Substitutions in an antibody Fv against a Brevibacillus helix-turn-helix protein

The target was a helix-turn-helix conjugative transposon-like domain-containing protein from Brevibacillus, possibly one domain of it: MKLLPLVTRAQGNDDNALIEIFKMFEPKIQKSLRVIKRHDMKEDYKQEVYLRIIKAVRKYDLENVPDFIQYITSKK

The starting Fv, numbered sequentially along its heavy (H:) and light (L:) chains, was: VH: EVQLVESGGGLVQPGGSLKLSCAASGFTFSRGWIHWVRQASGKGLEWVGRIKPKANNYATAYAASMRGRLTISRDDSKNTAFLQMNSLKSDDTAMYYCVIGIPTMAQQWGQGTLVTVSS VL: DIVMTQSPLSLSVTPGEPASISCRSSQSLVSSFGFNFLEWYLQKPGQSPQPLIYLNSLRFSGVPDRFSGSGSGTDFTLKIIRVEAEDAGTYYCMQKYQDPNTFGQGTRLEIK

A model of the two together, with the target as the first chain:
């Protein structure tokens, strides 16, 4: 599924699109979680990543920033 | 600055019609899902219906209590949504709010416009 | 239609104390990914409703972190860790799982 159409929909308060974006990042999130030992710290990490994705979707300028994944990963 | 201004409310007799408007400024209107929500005095919130953006063919849905009496529409070139209400009943008396999804993934609510259906 | 049932319908809390509001849906609101299509709103006296929580667990921008949503499936809870005077008003849950969207009947929170 293409990311940019999902970002456009999520910007219109389409929760299904937002969830699909979260799913696209899930493999990367799970890879990062393998180094975290405590379950409560894993949940905190996931919440922070979801909030970062939300902020990126909110600020993403579809006309001037064509690569959303690059945008998110470069803004750590 | 983000603004929503609802208008078109007023006093109407049972069986009458009324068209509400929701005018937006300060954000990209055309991507947003647009909902109408109403609240009778001293009562809870009731979802009335919604219209999707162009990407979803402007698909509409309505609450069962209002089906057949409402038409929700939008004019993206004017940043305005509309709620056409027909065959109004006294129990349609309520404050009517529009709610629009904006690019920040937030919801923007208007201040509401009052519809009074009374003889 | 999905019926949303809130409890309690009214609640009075001393400032600084916790508050908890329950919302139950007549069917599951869970997506295939595990998020729940449930929102929480606060309507302060004389104001339009303001959004607090979406997808049951995520705060809207500007919402204090003393607000949190929990639960899944059919049982959901809004919690306020330390109630402040500005939290007074009526709280509504709403499902966005399917059309027509439906609200709970509301919970009035008063500050003692």
């Amino acid at each position: 599924m293409k990311l940019l159409p999902l970002v456009t929909r999520a910007q219109g308060n389409d929760d299904n699109a937002l969830i699909e974006i979260f799913k696209m990042f899930e493999p990367k999130i799970q890879k990062s979680l393998r180094v975290i030992k405590r379950h409560d710290m894993k949940e905190d990490y996931k919440q922070e990543v979801y909030l970062r994705i939300i902020k990126a979707v909110r600020k993403y300028d579809l006309e001037n920033v064509p690569d959303f994944i690059q945008y998110i990963t470069s803004k750590k | 600055e983000v603004q929503l201004v609802e208008s078109g409310g007023g006093l109407v007799q049972p069986g009458g019609s009324l068209k509400l408007s929701c005018a937006a400024s300060g954000f990209t209107f055309s991507r947003g899902w647009i909902h109408w929500v109403r609240q009778a005095s001293g009562k809870g919130l009731e979802w009335v219906g919604r219209i999707k953006p162009k990407a979803n063919n402007y698909a509409t849905a309505y609450a069962a209590s209002m089906r057949g009496r409402l038409t929700i529409s939008r004019d993206d070139s004017k940043n305005t949504a509309f709620l056409q209400m027909n065959s109004l009943k006294s129990d349609d008396t309520a404050m009517y709010y529009c709610v629009i999804g904006i690019p920040t993934m937030a919801q923007q609510w208007g201040q509401g416009t009052l519809v009074t259906v009374s003889s | 239609d999905i019926v949303m049932t809130q409890s309690p319908l009214s609640l009075s809390v001393t400032p600084g104390e916790p508050a908890s509001i329950s919302c139950r849906s007549s069917q599951s609101l869970v997506s295939s990914f595990g998020f729940n299509f449930l929102e929480w709103y606060l309507q302060k006296p004389g104001q339009s409703p303001q959004p607090l929580i979406y997808l049951n667990s995520l705060r809207f921008s500007g919402v204090p972190d003393r607000f949190s949503g929990s639960g899944s499936g059919t049982d959901f809870t809004l919690k306020i860790i330390r109630v402040e005077a500005e939290d007074a008003g009526t709280y509504y849950c709403m499902q966005k799982y399917q059309d027509p969207n439906t609200f709970g009947q509301g919970t009035r929170l008063e500050i003692k």

Every structure and binding outcome here was computed, and nothing was measured.

We began with H:Pro103→Asn in CDR-H3, where the proline had no assignable contacts because the starting Fv could not be placed reliably. The mutant was a better predicted binder and became the working design. The asparagine lay against target Arg58 and hydrogen-bonded to its backbone, while its own backbone bonded to target Asn13 (unprefixed residues belong to the target). Replacing proline frees a backbone NH, and this, with the new amide, probably helped anchor the loop.

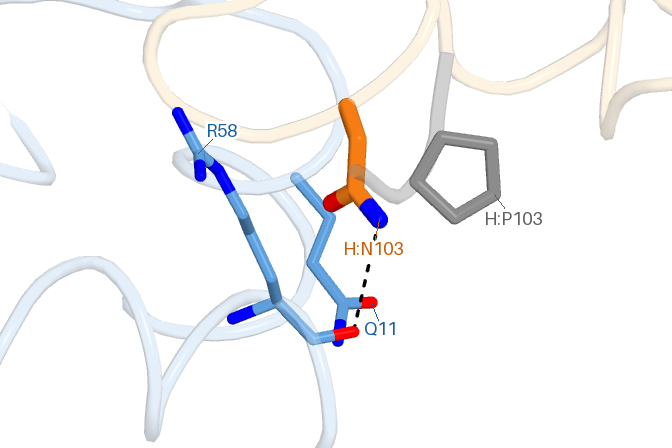
H:Pro103→Asn near Gln11 and Arg58, with the old side chain gray, the new one orange and target residues blue. Throughout, dashed lines are the polar contacts of just the one model drawn; only those that persist from model to model count as bonds in the text.

Next came H:Trp33→Leu in CDR-H1. The tryptophan had rested on Asp14 and shared a backbone hydrogen bond with Gly12. The modelled interaction got much weaker, and the substitution was dropped. No convincing placement remained, suggesting that this design depended on the large ring for support.

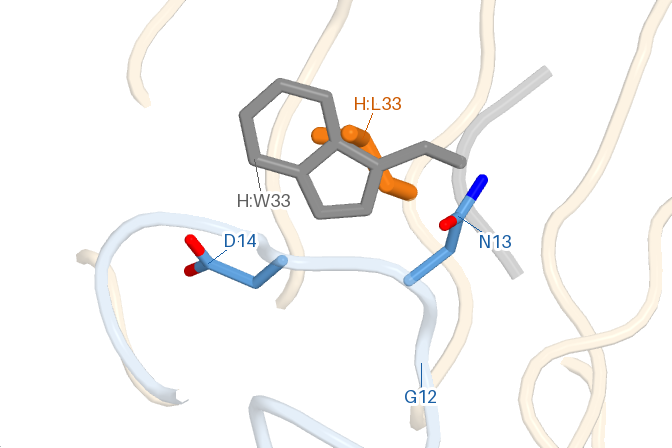
H:Trp33→Leu beside Gly12, Asn13 and Asp14.

One mutant combined H:Arg31→Asn, L:Phe33→Tyr and L:Phe35→Arg. The arginine had hydrogen-bonded to Gln11. Both CDR-L1 phenylalanines had covered Ile19 and Phe22, with L:Phe33 also reaching Lys23 and Glu26, and L:Phe35 reaching Tyr50. By the model, this mutant was far less likely to bind, and we left it behind. It had no dependable docked position. Putting a charge on a hydrophobic patch was a plausible cause, though the three changes could not be separated.

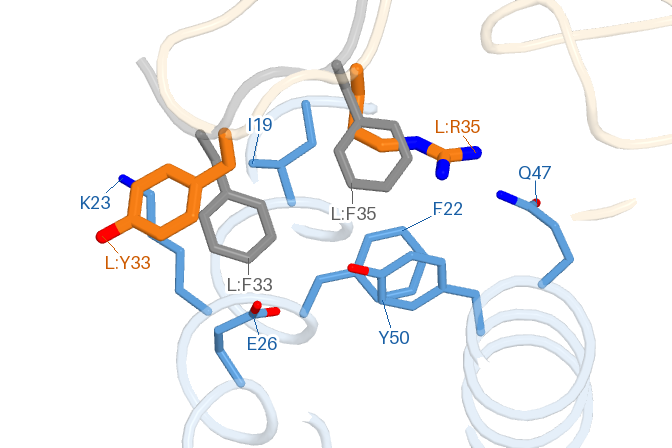
L:Phe33→Tyr and L:Phe35→Arg with Ile19, Phe22, Lys23, Glu26, Gln47 and Tyr50.

Then we had H:Asn56→Arg, H:Met105→Asn and L:Ser31→Ala together. The asparagine had only grazed Asp14, and the serine Ile19. The methionine had lain on Leu51 and Ile54, its backbone bonding to Asn13 and Arg58. The modelled interaction got stronger, and all three entered the working design. In CDR-H2, H:Arg56 formed a salt bridge with Asp14 and leaned on Arg9 despite their like charges. L:Ala31 settled against Ile19, while H:Asn105 just brushed Arg58. Nearby, H:Asn103 gained a backbone bond with Gln11, and H:Thr104 switched its backbone bond from Arg58 to Asn13. The salt bridge, the nonpolar contact and the resettled loop could each have contributed.

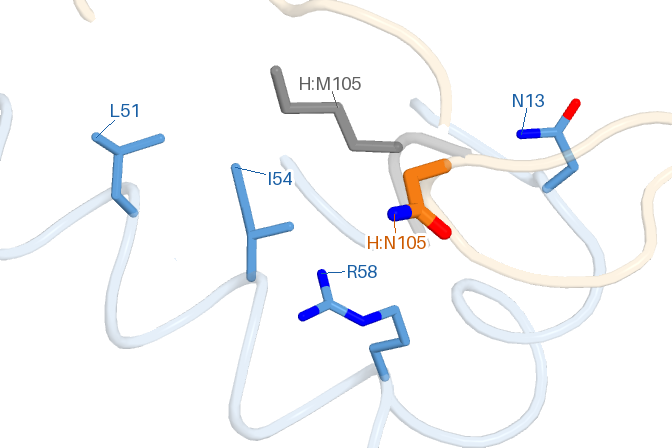
H:Met105→Asn among Asn13, Leu51, Ile54 and Arg58.

H:Asn105→Leu replaced the amide that had been brushing Arg58. The result was a much poorer predicted binder, so asparagine stayed. Leucine did reach Ile54, and L:Lys96 gained a salt bridge with Asp15, but H:Thr104 and H:Gln107 lost their hydrogen bonds to Asn13. The hydrophobic contact seemed to come at the cost of pulling CDR-H3 out of its arrangement.

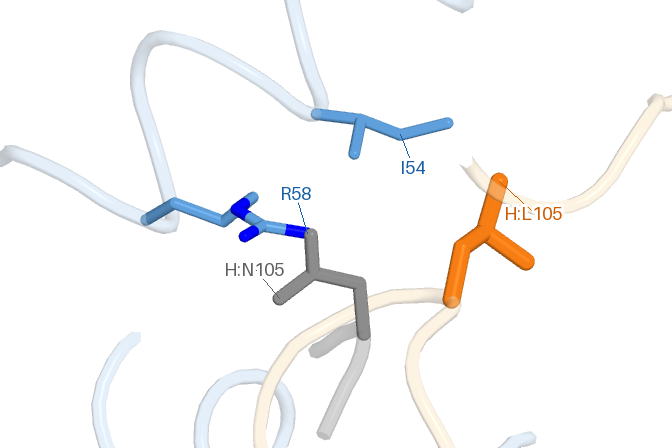
H:Asn105→Leu with Ile54 and Arg58.

In CDR-L3, L:Gln98→Glu changed a residue with no lasting target contact. The modelled interaction was essentially unchanged, and we kept glutamine. Glutamate found no partner either, presumably sitting too far away for its charge to matter.

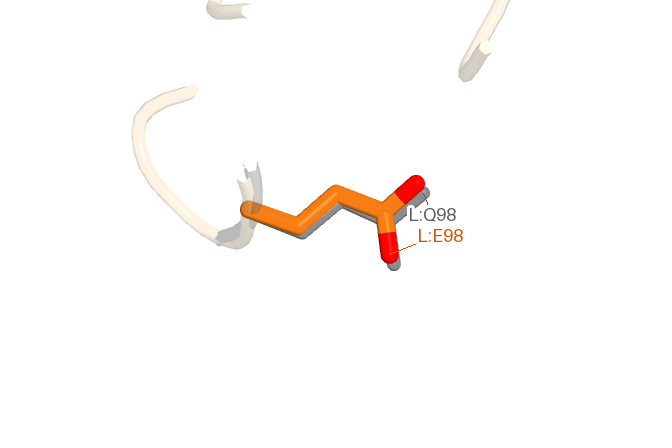
L:Gln98→Glu, with no target residue near enough to draw.

L:Tyr54→Ile altered a framework residue that had lightly touched Asp15 and Ile54. Binding became far less likely, by the model, and the tyrosine was retained. The isoleucine still skimmed target Ile54, and a few contacts appeared elsewhere, but H:Asn103 lost its bonds to Asn13 and Arg58, and H:Gln107 its bond to Asn13. Despite its faint direct contacts, the ring may have been holding CDR-H3 in position.

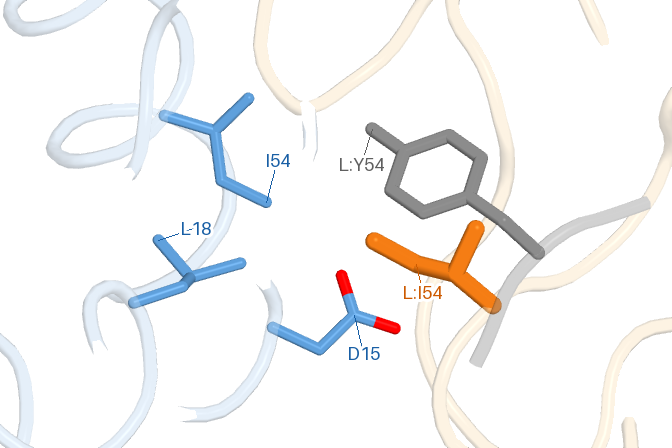
L:Tyr54→Ile near target Asp15, Leu18 and Ile54.

Another mutant carried H:Arg56→Asp, H:Ile102→Asn and H:Thr104→Leu. The arginine had paired with Asp14, and the isoleucine had grazed Gln11. The threonine had sat on Ala10 and Val57, with a backbone bond to Asn13. This was a far poorer predicted binder, and none of the three was kept. H:Asp56 now put a negative charge beside Asp14, and H:Asn102 still hardly met Gln11. H:Leu104 added contacts with Leu18 and Ile54, yet the same bonds from H:Asn103 and H:Gln107 vanished again. Repulsion, a displaced loop or both could have been responsible.

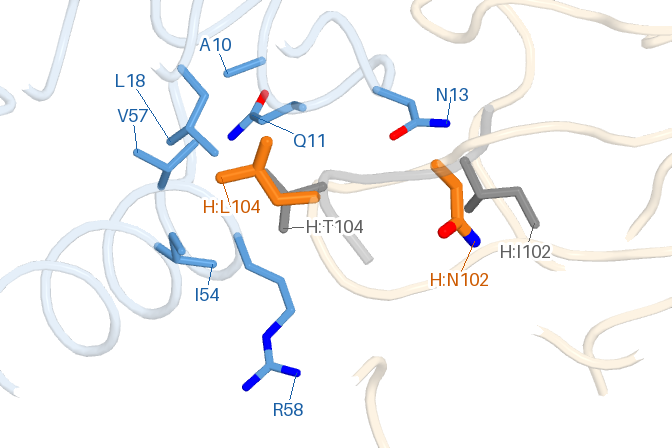
H:Thr104→Leu and H:Ile102→Asn with Ala10, Gln11, Asn13, Leu18, Ile54, Val57 and Arg58.

H:Gly101→Thr added a side chain where CDR-H3 had passed lightly over Gly12 and Asn13. The modelled interaction weakened sharply, so glycine remained. The Fv could no longer be placed with confidence, perhaps because a branched side chain had no room against this target loop.

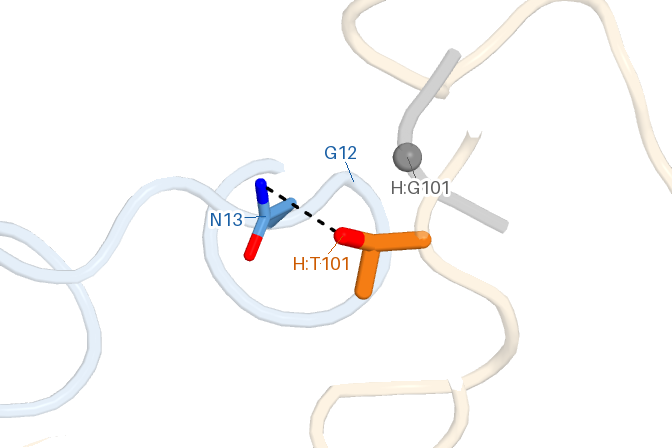
H:Gly101→Thr beside Gly12 and Asn13.

H:Gly101→Gln put a longer, more flexible side chain at the same spot by Gly12 and Asn13. It too was much less likely to bind, by the model, and was discarded. Again no reliable complex emerged. Together, the two mutants suggested a need for glycine's small size or its backbone freedom.

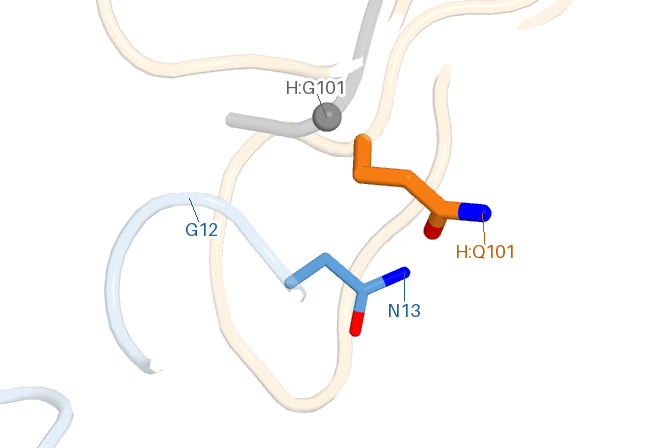
H:Gly101→Gln beside Gly12 and Asn13.

We then came to H:Asn105→Ala, L:Phe35→Tyr and L:Lys96→Arg. The asparagine had brushed Arg58, the phenylalanine had covered Ile19, Phe22 and Tyr50, and the lysine had hydrogen-bonded to Asn13. The combination made a much poorer predicted binder and was set aside. With no trustworthy structure, no single cause could be assigned, although both mutants that made position L:35 more polar had lost their placement.

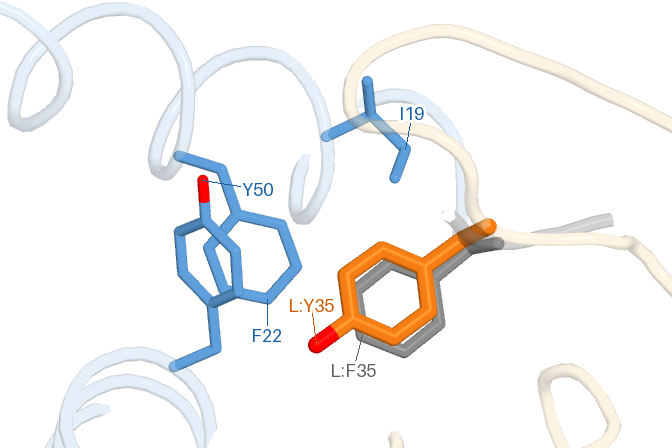
L:Phe35→Tyr with Ile19, Phe22 and Tyr50.

H:Trp33→Leu returned, now in the design carrying H:Arg56, H:Asn105 and L:Ala31. As before, the tryptophan had contacted Asp14 and bonded to Gly12 through its backbone. This time the modelled interaction got stronger, and leucine joined the working design. It preserved both contacts, while H:Asn105 closed in on Arg58 and L:Lys96 lost its bond to Asn13. These small shifts did not clearly explain the gain. The intervening substitutions may have secured the interface enough to make the ring dispensable.

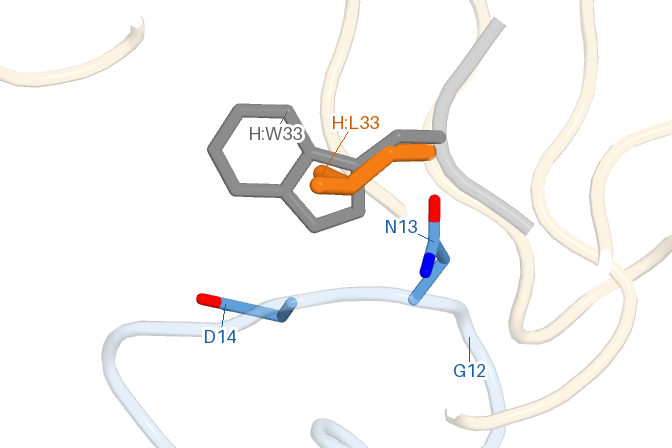
H:Trp33→Leu with Gly12, Asn13 and Asp14.

H:Asn103→Tyr replaced a residue that had rested on Arg58 and hydrogen-bonded to Gln11, Asn13 and the Arg58 backbone. By the model, binding was far less likely, and we stayed with asparagine. Tyrosine kept the Gln11 bond and still lay on Arg58, but lost the other two bonds, and H:Thr104 lost its packing against Ala10 and Val57. The ring probably could not stand in for the amide without disturbing its neighbor.

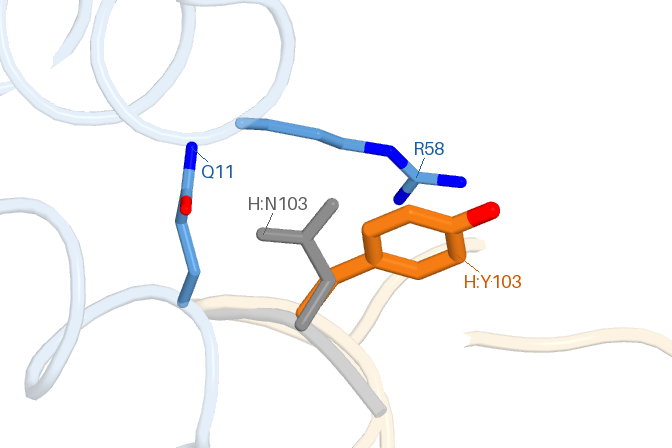
H:Asn103→Tyr near Gln11 and Arg58.

H:Asn103→Gln came with H:Asn105→Asp and L:Ser32→Gly. Both asparagines had lain against Arg58, with H:Asn103 making the bonds just described, and the serine had skimmed Ile19 and Lys23. The mutant was about equally likely to bind, by the model, so the working design stood. Glutamine lost the Asn13 bond but, unlike tyrosine, kept the one to the Arg58 backbone. H:Asp105 formed a salt bridge with Arg58, and the glycine only grazed Ile19. The changes may have been individually mild, or may have offset one another.

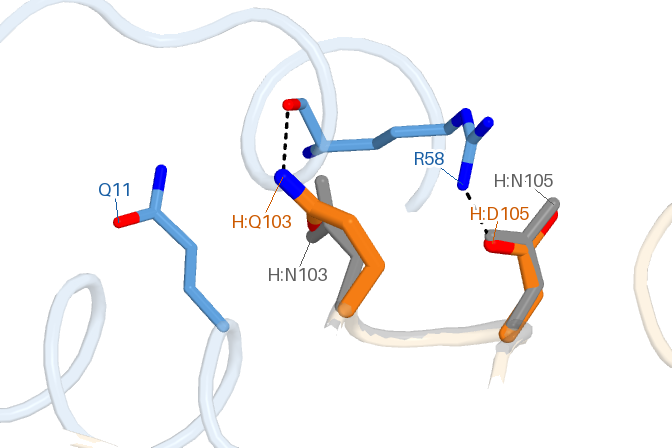
H:Asn103→Gln and H:Asn105→Asp with Gln11 and Arg58.

L:Ser32→Asp changed that same serine at the edge of Ile19 and Lys23. The modelled interaction held about level, and serine was kept. Aspartate merely brushed Ile19 and formed no salt bridge with Lys23, consistent with a peripheral position.

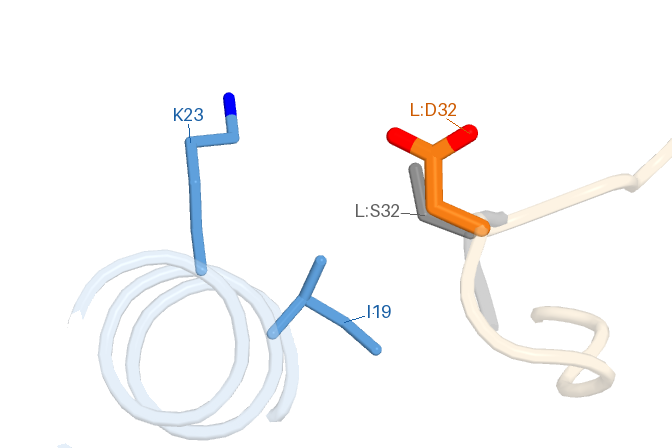
L:Ser32→Asp near Ile19 and Lys23.

The best design overall carried H:Trp33→Leu, H:Asn56→Arg, H:Pro103→Asn, H:Met105→Asn and L:Ser31→Ala. It was a far better predicted binder than the start, although its interface was modelled with only moderate confidence.

Its sequence was: VH: EVQLVESGGGLVQPGGSLKLSCAASGFTFSRGLIHWVRQASGKGLEWVGRIKPKARNYATAYAASMRGRLTISRDDSKNTAFLQMNSLKSDDTAMYYCVIGINTNAQQWGQGTLVTVSS VL: DIVMTQSPLSLSVTPGEPASISCRSSQSLVASFGFNFLEWYLQKPGQSPQPLIYLNSLRFSGVPDRFSGSGSGTDFTLKIIRVEAEDAGTYYCMQKYQDPNTFGQGTRLEIK

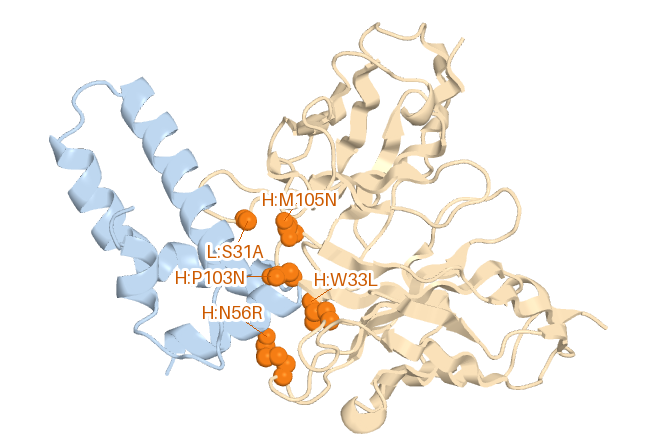
The final complex, with the target pale blue, the Fv pale orange and side chains that differ from the start as orange spheres.

So what did this target want? The predictions favored a heavy chain that hydrogen-bonded along Gln11, Gly12 and Asn13, using H:Arg31, the backbones of H:33, H:103 and H:104, and H:Gln107. They favored glycine at H:101, an amide at H:103 to reach the Arg58 backbone, and small polar residues at H:104 and H:105. Near Asp14, the preferred design had a positive charge at H:56, with leucine at H:33 helping only once the other substitutions were present. On the light chain, it kept L:Phe33, L:Phe35, L:Phe37 and L:Ala31 as a nonpolar cover around Ile19, the first two extending to Phe22 and Tyr50, and retained the ring of L:Tyr54. L:32 and L:98 tolerated the changes tried.

The predictions argued against adding a side chain at H:101, a bulky ring at H:103, or hydrophobic contacts that cost CDR-H3 its hydrogen bonds. Less firmly, since these were tried only in combination, they also disfavored an acid facing Asp14 and polar groups at L:35.